The target is the UPF0339 protein from Neptunitalea chrysea, and the sequence shown may be one domain of it: MNLVSLREKHLIMFKIDKTIDRVYFTLNAEHGKILLTSIPFTNEEDALLASNSCSEIIKKKSGIERKTSSNGKFHFIVKNTDGTILAQSEEYTSEAGMQNNIEAIRKLASK

The binder is a nanobody, numbered sequentially along the chain shown, and its starting design reads: QVQLQESGGGLVQAGGSLRLSCAASGHTSGITHMGWFRQAPGKEREFVGAIAVLIGVTSYADSVKDRFTISRDNAKNTVYLEMNNLKPEDTAVYYCAALARVYDSGGASRLTAYWGQGTQVTVSS

The two are predicted to dock like this:
């Protein structure tokens, strides 16, 4: 897949946000709600490549780690196979809500 | 709808230390990242460092690496910048910034940047 094709695929599922001298990718629901926000990158190409890695990890049902936040709420992270963190979710008030959103992103990534 | 307030700036001798604080208030549940920028007189604002608030991953400009440390108090929605071995070239107004998810009425969201008003740090030789 060339870079142009990756950018087109990115517009369907992932968005690139350039703000405050850094680049982020987000995974958005079809109605535009941000489900995942990446770590910061210094350039768009690295963010695009990382978003593709994030998609593949989600599809393989691996690298998603469920966490309890310090305030008692829940979130999850997406980790690369080498242990580096790629992205974080929003916070959820219940484990069931968190699990529902994990399943939603898996469905988005499988399209 | 996020407000940021810096504190802890002041005058310090070269080689000294300062700790800056940035307290976030308002709609803070959407904040994904917090960070520090600085602007010396006559220069453009430059990145100092940032933290991804849920995962704790930090990044720093090369000029401050190994001297500055960012940490976060999750209970207080506050980030800190510990500045050690300060140099005259660190003299600047230091700004806190936050990157937050902001939702519209239809449930869509985007990342939006918020800025504090700044705190002066002066390092005397």
């Amino acid at each position: 897949m060339n870079l142009v094709s990756l950018r087109e695929k990115h517009l369907i599922m992932f968005k690139i946000d350039k703000t405050i001298d850094r680049v982020y990718f987000t995974l958005n629901a079809e109605h535009g709600k941000i489900l995942l926000t990446s770590i910061p990158f210094t350039n768009e190409e690295d963010a695009l490549l990382a978003s593709n890695s994030c998609s593949e990890i989600i599809k393989k049902k691996s690298g998603i780690e469920r966490k309890t936040s310090s305030n008692g709420k829940f979130h999850f992270i997406v980790k690369n196979t080498d242990g580096t963190i790629l992205a974080q979710s929003e916070e959820y008030t219940s484990e069931a809500g968190m699990q529902n959103n994990i399943e939603a992103i898996r469905k988005l990534a499988s399209k | 709808q996020v407000q940021l307030q810096e504190s802890g700036g002041g005058l310090v001798q070269a080689g000294g230390s300062l700790r800056l604080s940035c307290a976030a208030s308002g709609h803070t549940s959407g904040i994904t990242h917090m960070g520090w920028f600085r602007q010396a007189p006559g220069k453009e604002r430059e990145f100092v460092g940032a933290i991804a608030v849920l995962i704790g991953v930090t990044s720093y400009a090369d000029s401050v690496k190994d001297r500055f440390t960012i940490s976060r108090d999750n209970a207080k929605n506050t980030v800190y910048l510990e500045m050690n071995n300060l140099k005259p070239e660190d003299t600047a107004v230091y700004y806190c910034a936050a990157l937050a998810r902001v939702y519209d009425s239809g449930g869509a969201s985007r990342l939006t940047a918020y800025w504090g008003q700044g705190t002066q740090v002066t390092v005397s030789s």

Every structure and every verdict on binding in these notes is computed; none of it is measured at the bench.

The first mutant carries Leu54→Pro/Leu99→Asn/Ala108→Gly. Its predicted affinity for the target, relative to the incumbent, stays level, so the starting design remains the incumbent. Leu54, in CDR2, rests against His75 and Glu91 of the target, and Pro54 keeps both contacts. In CDR3, Leu99 sits against Thr19 and Tyr24; Asn99 stays there, adds Ile20, and forms hydrogen bonds to Thr19 and Tyr24. Ala108 touches Gly32, a contact that Gly108 no longer holds steadily. Nearby, Ser109 loses its hydrogen bonds to Gly32 and Ile34. A fair inference is that the polar contacts of Asn99 help to offset these losses, though the three substitutions are not separated.

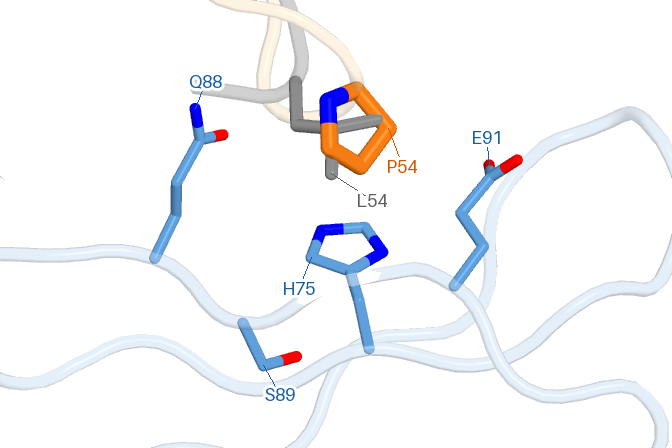
Leu54→Pro in close-up, with the old side chain in gray, the new one in orange, and target residues His75, Gln88, Ser89 and Glu91 in blue. Only one of the repeated predictions is pictured each time, with dashes for its possible hydrogen bonds; the text follows the consensus of the predictions, so the two can differ.

Next comes Leu99→Ile/Ser109→Asp/Leu111→Val, all in CDR3. Binding of the target by this mutant is predicted to deteriorate badly, and the incumbent stands. In the incumbent, Ser109 pairs backbone to backbone with target Gly32, and its side chain hydrogen-bonds to the backbone of Ile34. Leu111 reaches across Asp17, Tyr24, Thr26, Ile34 and Thr37. The model finds no trustworthy placement for the mutant, so its new contacts cannot be read. Asp109 brings a negative charge and Val111 a shorter side chain, and either might plausibly hurt, but nothing here tells them apart from Ile99.

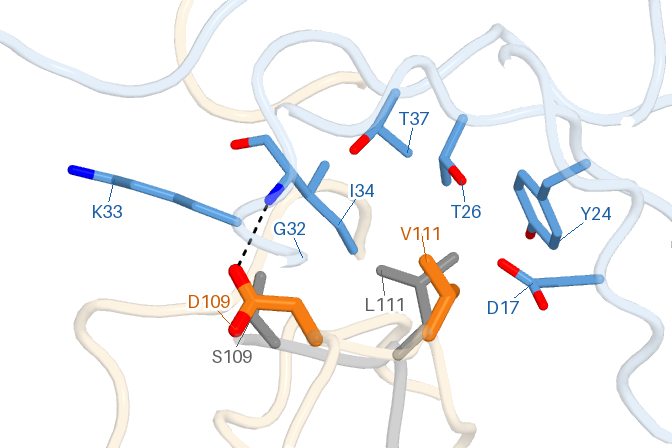
Ser109→Asp and Leu111→Val in close-up, with target residues Asp17, Tyr24, Thr26, Gly32, Lys33, Ile34 and Thr37.

Now a single substitution in CDR1, Thr32→Ile. Relative to the incumbent, predicted binding improves, and Ile32 is carried forward into a new incumbent. Thr32 lies against target Thr37, while its backbone hydrogen-bonds to Gln88. Ile32 does exactly the same on both counts. The substitution trades a hydroxyl group for a larger, purely greasy side chain, yet the listed contacts are identical, so they do not explain the gain.

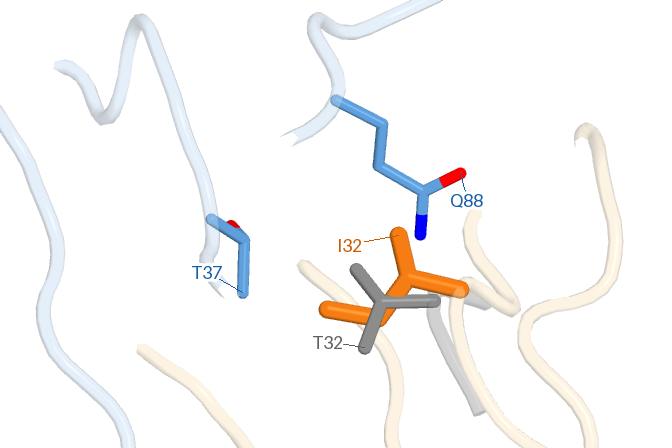
Thr32→Ile in close-up, with target residues Thr37 and Gln88.

On the Ile32 background, the next mutant is Ile32→Asp/Ile55→Thr/Ala108→Ile. What it does to predicted binding is leave it about as it was, and the incumbent is kept. Asp32 retains the contact with target Thr37 and the backbone hydrogen bond to Gln88. In CDR2, Ile55 sits against Ile85; Thr55 keeps that contact and adds a hydrogen bond to Gln88. Ile108 only grazes His31 and Gly32, and binder His33 loses its hydrogen bond to the backbone of Ser38. The new polar contact of Thr55 may balance losses elsewhere, but that is an inference about a three-part change. The level result does not show that Asp32 alone equals Ile32.

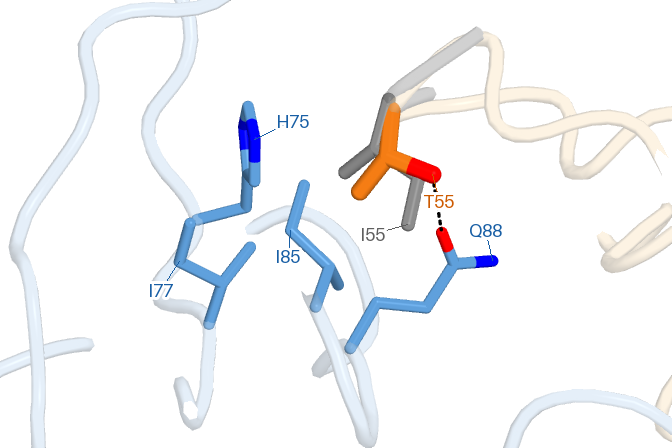
Ile55→Thr in close-up, with target residues His75, Ile77, Ile85 and Gln88.

Consider Ser59→Lys/Ala108→Val/Arg110→Lys. The prediction flags this mutant as probably looser than the incumbent, by a plain margin, and it is not carried forward. Ser59, in CDR2, brushes target Pro40, and Lys59 brushes Ile39 as well. Val108 remains against Gly32, as Ala108 was. Arg110 and Lys110 alike have only a marginal contact with Ile34. The contacts hardly change, so they do not explain the loss, and none of the three substitutions can be singled out.

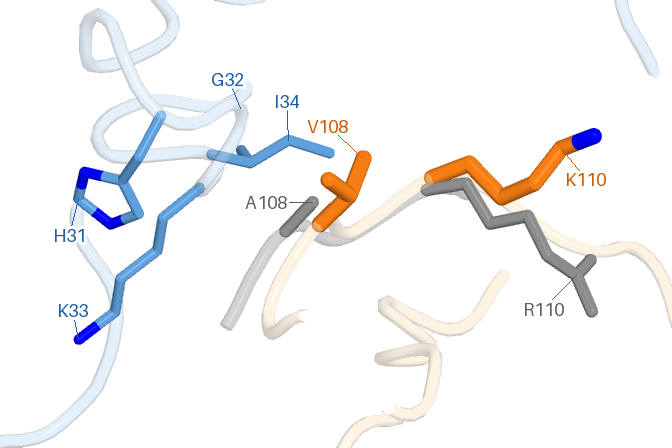
Ala108→Val and Arg110→Lys in close-up, with target residues His31, Gly32, Lys33 and Ile34.

The following mutant combines Leu54→Asp/Arg101→Met/Ala113→Leu. As modelled, these substitutions render the binder far less sticky toward the target, and the incumbent stays in place. Leu54 rests against His75 and Glu91, Arg101 against Ile34 and Glu90, and Ala113 lightly against Thr19 and Ile20. No reliable placement emerges for the mutant, so the fate of these contacts is unknown. One possible contributor is charge: Asp54 would put a negative side chain where Leu54 meets the negative Glu91. The combined result cannot confirm it.

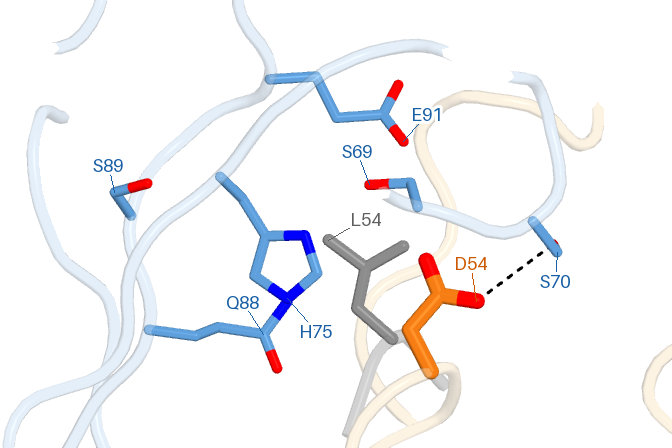
Leu54→Asp in close-up, with target residues Ser69, Ser70, His75, Gln88, Ser89 and Glu91.

Tyr103→Leu is a single substitution in CDR3. For this mutant, predicted affinity relative to the incumbent stays level, and Tyr103 is retained. The tyrosine lies against target Lys33 and hydrogen-bonds to Glu90. Leu103 has no hydroxyl group, so the bond to Glu90 goes, and only a slight contact with Lys33 is left. Losing both with so little predicted effect suggests that neither contributes much to binding here.

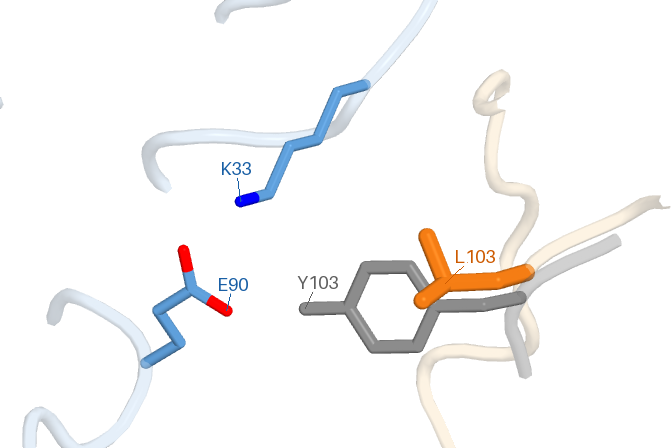
Tyr103→Leu in close-up, with target residues Lys33 and Glu90.

Leu111→Met tests the centre of CDR3 on its own. Binding of the target by this mutant is predicted to deteriorate, plainly though not drastically, and Leu111 stays. Leu111 touches Asp17, Tyr24, Thr26, Ile34 and Thr37. Met111 keeps only Tyr24 and Ile34. Arg101 gains a hydrogen bond to Thr37, while Tyr103 loses its contact with Lys33. The likely reading is that methionine, though also greasy, has a longer and more flexible side chain that fills this spot less well than leucine.

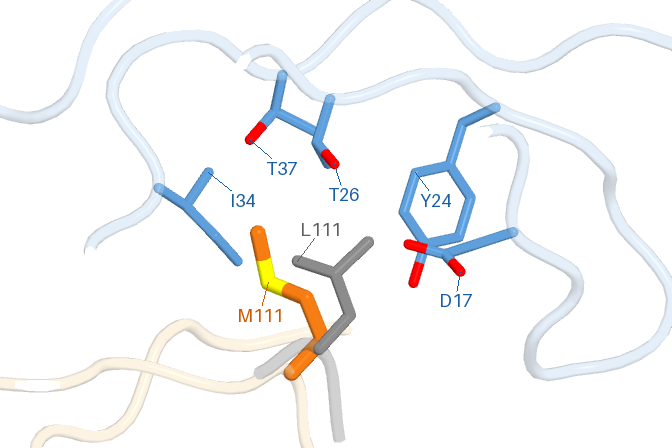
Leu111→Met in close-up, with target residues Asp17, Tyr24, Thr26, Ile34 and Thr37.

Next is His33→Met/Leu99→Ile/Ser109→Ile. Relative to the incumbent, predicted binding deteriorates by a large margin, and nothing is carried forward. His33, in CDR1, sits against target Tyr24, and its side chain hydrogen-bonds to the backbone of Ser38. Met33 cannot replace that bond, nor can Ile109 replace the one that the Ser109 side chain makes to the backbone of Ile34. Loss of polar partners is therefore a reasonable suspicion. With no dependable placement for the mutant, though, the damage cannot be assigned to any one substitution.

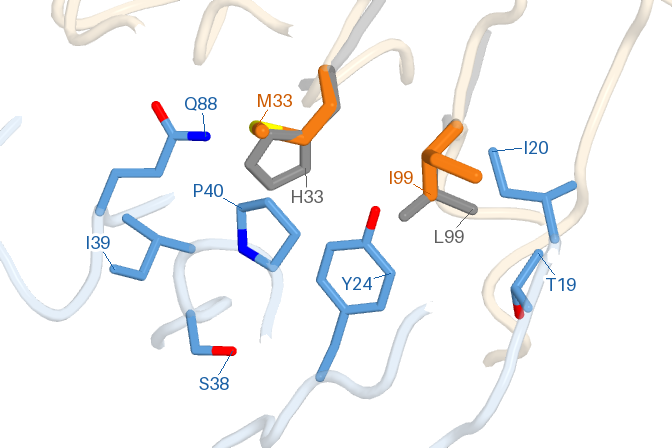
His33→Met and Leu99→Ile in close-up, with target residues Thr19, Ile20, Tyr24, Ser38, Ile39, Pro40 and Gln88.

Ser109→Arg looks at that serine alone. What it does to predicted binding is weaken it severely, so Ser109 remains in the incumbent. The serine's backbone pairing with Gly32, its side-chain hydrogen bond to the backbone of Ile34 and its packing against Ile34 all disappear. Arg109 merely lies against Gly32. Tyr103 also loses Lys33, and Ala108 loses Gly32, although Ala113 settles against Ile20. The inference is that a long, charged side chain does not suit a place that a small serine fills.

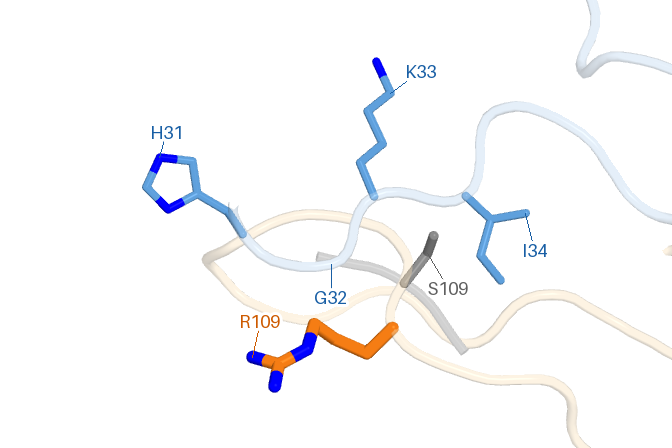
Ser109→Arg in close-up, with target residues His31, Gly32, Lys33 and Ile34.

Back in CDR2, the mutant is Ile55→Gln. The prediction flags it as probably indistinguishable from the incumbent, and Ile55 is kept. Ile55 rests against target Ile85. Gln55 holds on to Ile85, also touches Ile77, and hydrogen-bonds to His75. Elsewhere, Ala113 gains a firmer contact with Ile20. Glutamine is polar at its tip but has a carbon chain long enough to lie along greasy neighbours, which may be why the exchange costs nothing in the prediction.

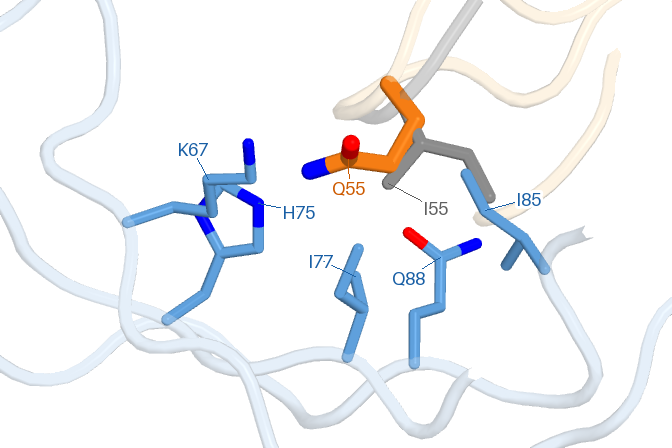
Ile55→Gln in close-up, with target residues Lys67, His75, Ile77, Ile85 and Gln88.

Leu54→Thr/Leu99→Ile/Ala108→Gln spans CDR2 and CDR3. As modelled, it leaves the binder less sticky toward the target, a plain loss, and the incumbent is unchanged. Thr54 keeps His75 but gives up Glu91. Ile99 keeps Thr19 and picks up Ile20, but leaves Tyr24. Gln108 remains against Gly32. Framework residue Asn74 gains a hydrogen bond to Ser70, and Ala113 gains Ile20, without rescuing the prediction. The smaller Thr54 and the lost Tyr24 contact are both candidate causes, and the trio does not separate them.

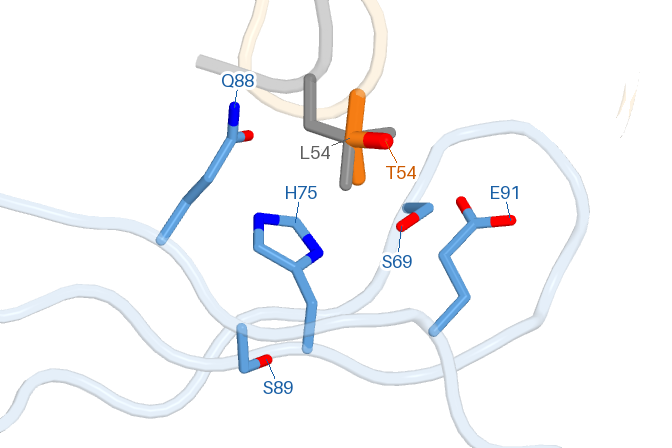
Leu54→Thr in close-up, with target residues Ser69, His75, Gln88, Ser89 and Glu91.

Another CDR3 trio follows: Ala108→Ser/Arg110→Ser/Ala113→Glu. Its predicted affinity for the target falls relative to the incumbent, again by a plain margin, and none of it is kept. On paper the mutant gains polar contacts. Ser108 hydrogen-bonds to the backbone of Gly32, and Glu113 hydrogen-bonds to Thr19 and to the backbone of Ile20. Ser110 grazes Ile34 just as Arg110 did, while Ser109 loses its packing against Ile34. The contacts do not account for the drop; the useful lesson is that extra hydrogen bonds do not guarantee a better prediction.

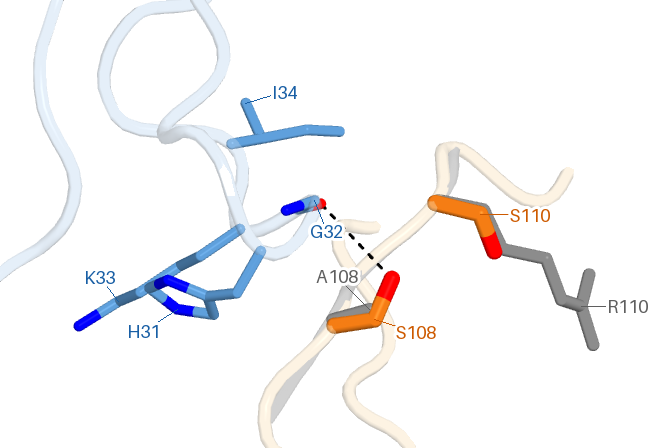
Ala108→Ser and Arg110→Ser in close-up, with target residues His31, Gly32, Lys33 and Ile34.

Leu99→Glu/Ala108→Arg/Ser109→Asp places three charged side chains in CDR3. Binding of the target by this mutant is predicted to deteriorate severely, and the incumbent holds. The residues replaced are Leu99, against Thr19 and Tyr24; Ala108, against Gly32; and Ser109, bonded to Gly32 and Ile34. The model offers no credible placement of the mutant. Burdening small or greasy contacts with charge is a plausible cause, but the share of each substitution stays unknown.

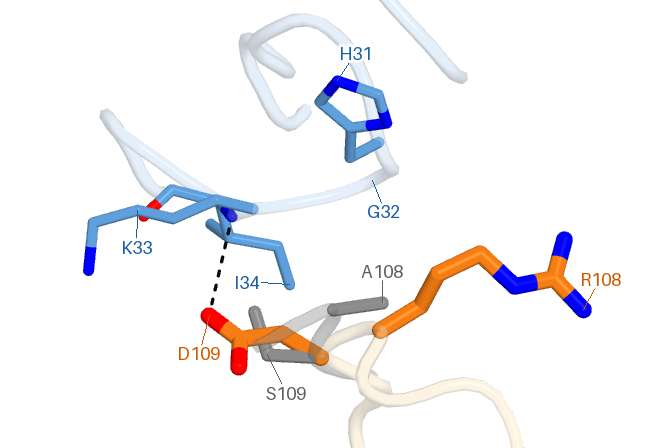
Ser109→Asp and Ala108→Arg in close-up, with target residues His31, Gly32, Lys33 and Ile34.

Leu111→Phe returns to the central leucine. Relative to the incumbent, predicted binding deteriorates by a large margin, and Leu111 is retained. Its neighbours on the target are Asp17, Tyr24, Thr26, Ile34 and Thr37, and no confident arrangement of Phe111 among them is found. Phenylalanine is greasy too, so greasiness alone is not enough. The probable difficulty is its bulky, rigid ring.

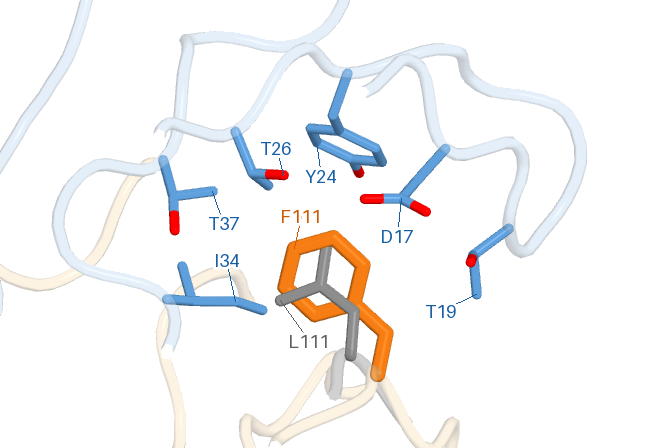
Leu111→Phe in close-up, with target residues Asp17, Thr19, Tyr24, Thr26, Ile34 and Thr37.

Arg101→Met now appears without partners. What it does to predicted binding is leave it about as it is, and Arg101 stays in the incumbent. The arginine lies against target Ile34 and Glu90; Met101 keeps Ile34 and loses Glu90. Asn74 gains a hydrogen bond to Ser70. The positive charge facing Glu90 therefore seems to matter little in this background. It also follows that Met101 alone does not explain the collapse seen when it is joined to Asp54 and Leu113.

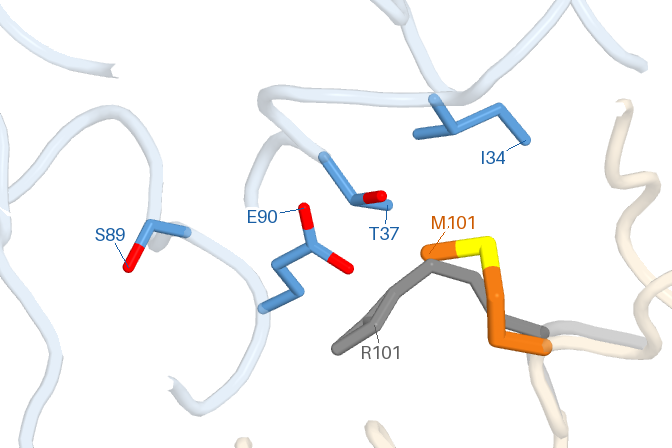
Arg101→Met in close-up, with target residues Ile34, Thr37, Ser89 and Glu90.

Ser109→Phe is next. The prediction flags this mutant as probably much looser than the incumbent, and the serine is kept. Ser109 hydrogen-bonds with target Gly32 and Ile34 and packs against Ile34. For Phe109 no reliable placement is found, so its own contacts cannot be described. Phenylalanine is far larger than serine and has no hydroxyl group to bond to the Ile34 backbone, and either difference could be to blame.

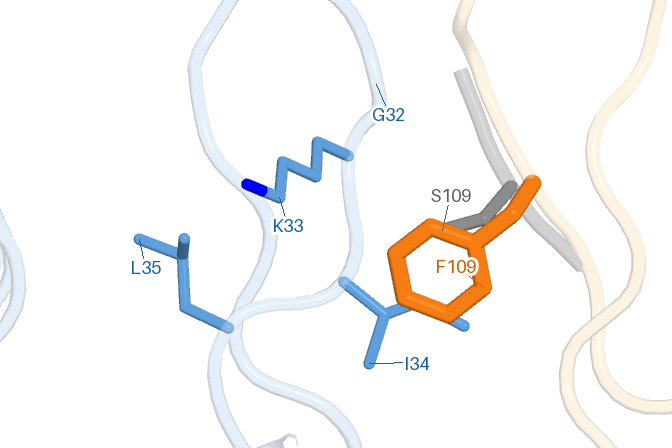
Ser109→Phe in close-up, the mutant laid onto the earlier design's pose, with target residues Gly32, Lys33, Ile34 and Leu35.

The next mutant carries Gly30→Asn/His33→Glu/Thr58→Lys. As modelled, it renders the binder far stickier toward the target, and all three substitutions join Ile32 in a new incumbent. His33 gives up its contact with Tyr24 and its bond to the Ser38 backbone. Glu33 instead forms a salt bridge with target Arg22 and a hydrogen bond to Tyr24. Around it, Phe37 packs against Arg22, Ser59 hydrogen-bonds to Arg22, and framework Arg45 forms a salt bridge with Asp21. Ser109 loses its packing on Ile34, and Leu111 its contact with Thr37. Opposite charges meeting at Arg22 offer the likeliest explanation. Asn30 and Lys58 make no steady contact with the target, yet their contribution is not isolated.

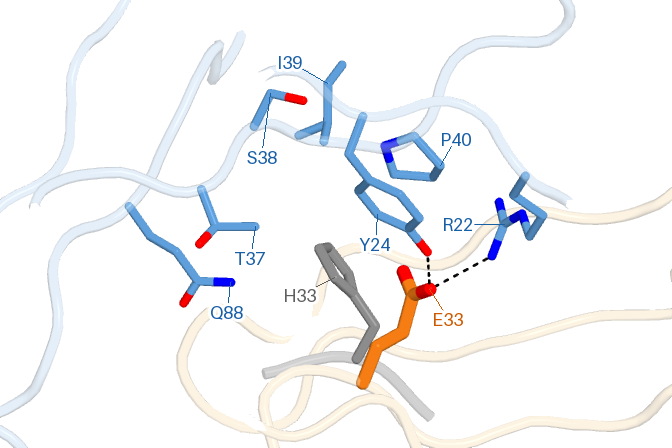
His33→Glu in close-up, with target residues Arg22, Tyr24, Thr37, Ser38, Ile39, Pro40 and Gln88.

On this background comes Leu99→Ile alone. Its predicted affinity for the target falls steeply relative to the incumbent, and Leu99 is retained. Here Leu99 touches Thr19, Ile20 and Tyr24, and Ile99 touches the same three. The differences lie elsewhere: Phe37 loses Arg22, Arg45 loses its salt bridge with Asp21, and Ala97 loses Ile20. Ser109 regains Ile34, and Leu111 gains Tyr24. Isoleucine has the same number of atoms as leucine but branches closer to the backbone, so a shape mismatch that disturbs its surroundings is a reasonable inference.

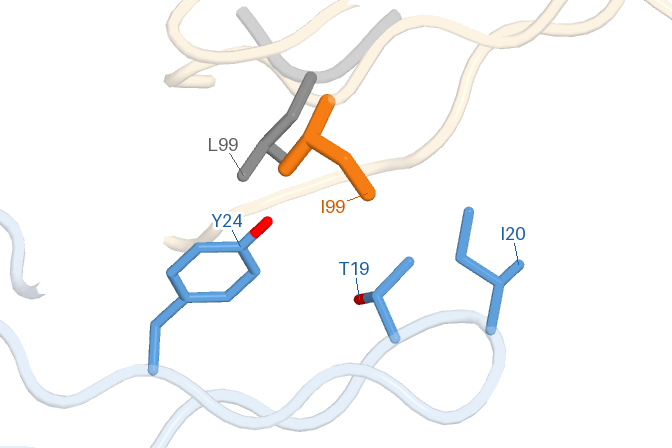
Leu99→Ile in close-up, with target residues Thr19, Ile20 and Tyr24.

The best design overall carries Gly30→Asn, Thr32→Ile, His33→Glu and Thr58→Lys, and is predicted to bind far better than the starting design: QVQLQESGGGLVQAGGSLRLSCAASGHTSNIIEMGWFRQAPGKEREFVGAIAVLIGVKSYADSVKDRFTISRDNAKNTVYLEMNNLKPEDTAVYYCAALARVYDSGGASRLTAYWGQGTQVTVSS

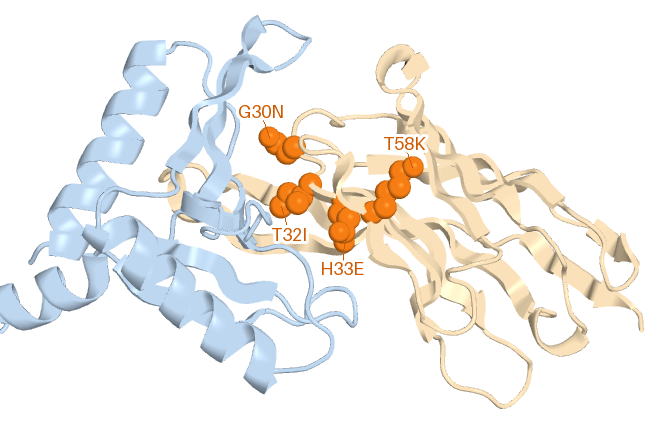
The whole final complex, with the target in pale blue, the binder in pale orange, and the side chains that differ from the start as orange spheres.

What does this target want from a binder? The predictions favor keeping three CDR3 positions close to what they are. Position 111 wants leucine: methionine is worse and phenylalanine far worse, each on its own. Position 109 wants a small serine that can bond to Gly32 and Ile34; arginine and phenylalanine each fail badly alone, and aspartate and isoleucine appear only in failing combinations. Position 99 favors leucine over isoleucine, clearly so in the final background, while asparagine is tolerated in one combination.

The largest predicted gain comes with a negative side chain at position 33, facing the target's Arg22. Arg45 facing Asp21 and Ser59 bonding to Arg22 complete that polar patch. Glu33 is the natural candidate for the credit, but it arrives with Asn30 and Lys58. At position 32, isoleucine is favored over threonine for reasons the contacts do not reveal, and aspartate holds level in company.

Other positions are more forgiving. Position 55 accepts glutamine alone, and threonine in a level combination. Met101 and Leu103 each hold level alone, so the contacts with Glu90 look dispensable, at least before Glu33 is present. At position 54, the predictions favor caution with aspartate and threonine, which occur only in losing combinations, whereas proline occurs in a level one.

Position 108 gives mixed results, always in company: glycine and isoleucine appear in level mutants; valine, serine, glutamine and arginine in losing ones. Changes at 110 and 113 likewise appear only in losing combinations, so keeping Arg110 and Ala113 is the cautious choice. Above all, avoid bulk or charge at 109 and a change of shape at 111 or 99, and do not judge a substitution by its count of new hydrogen bonds.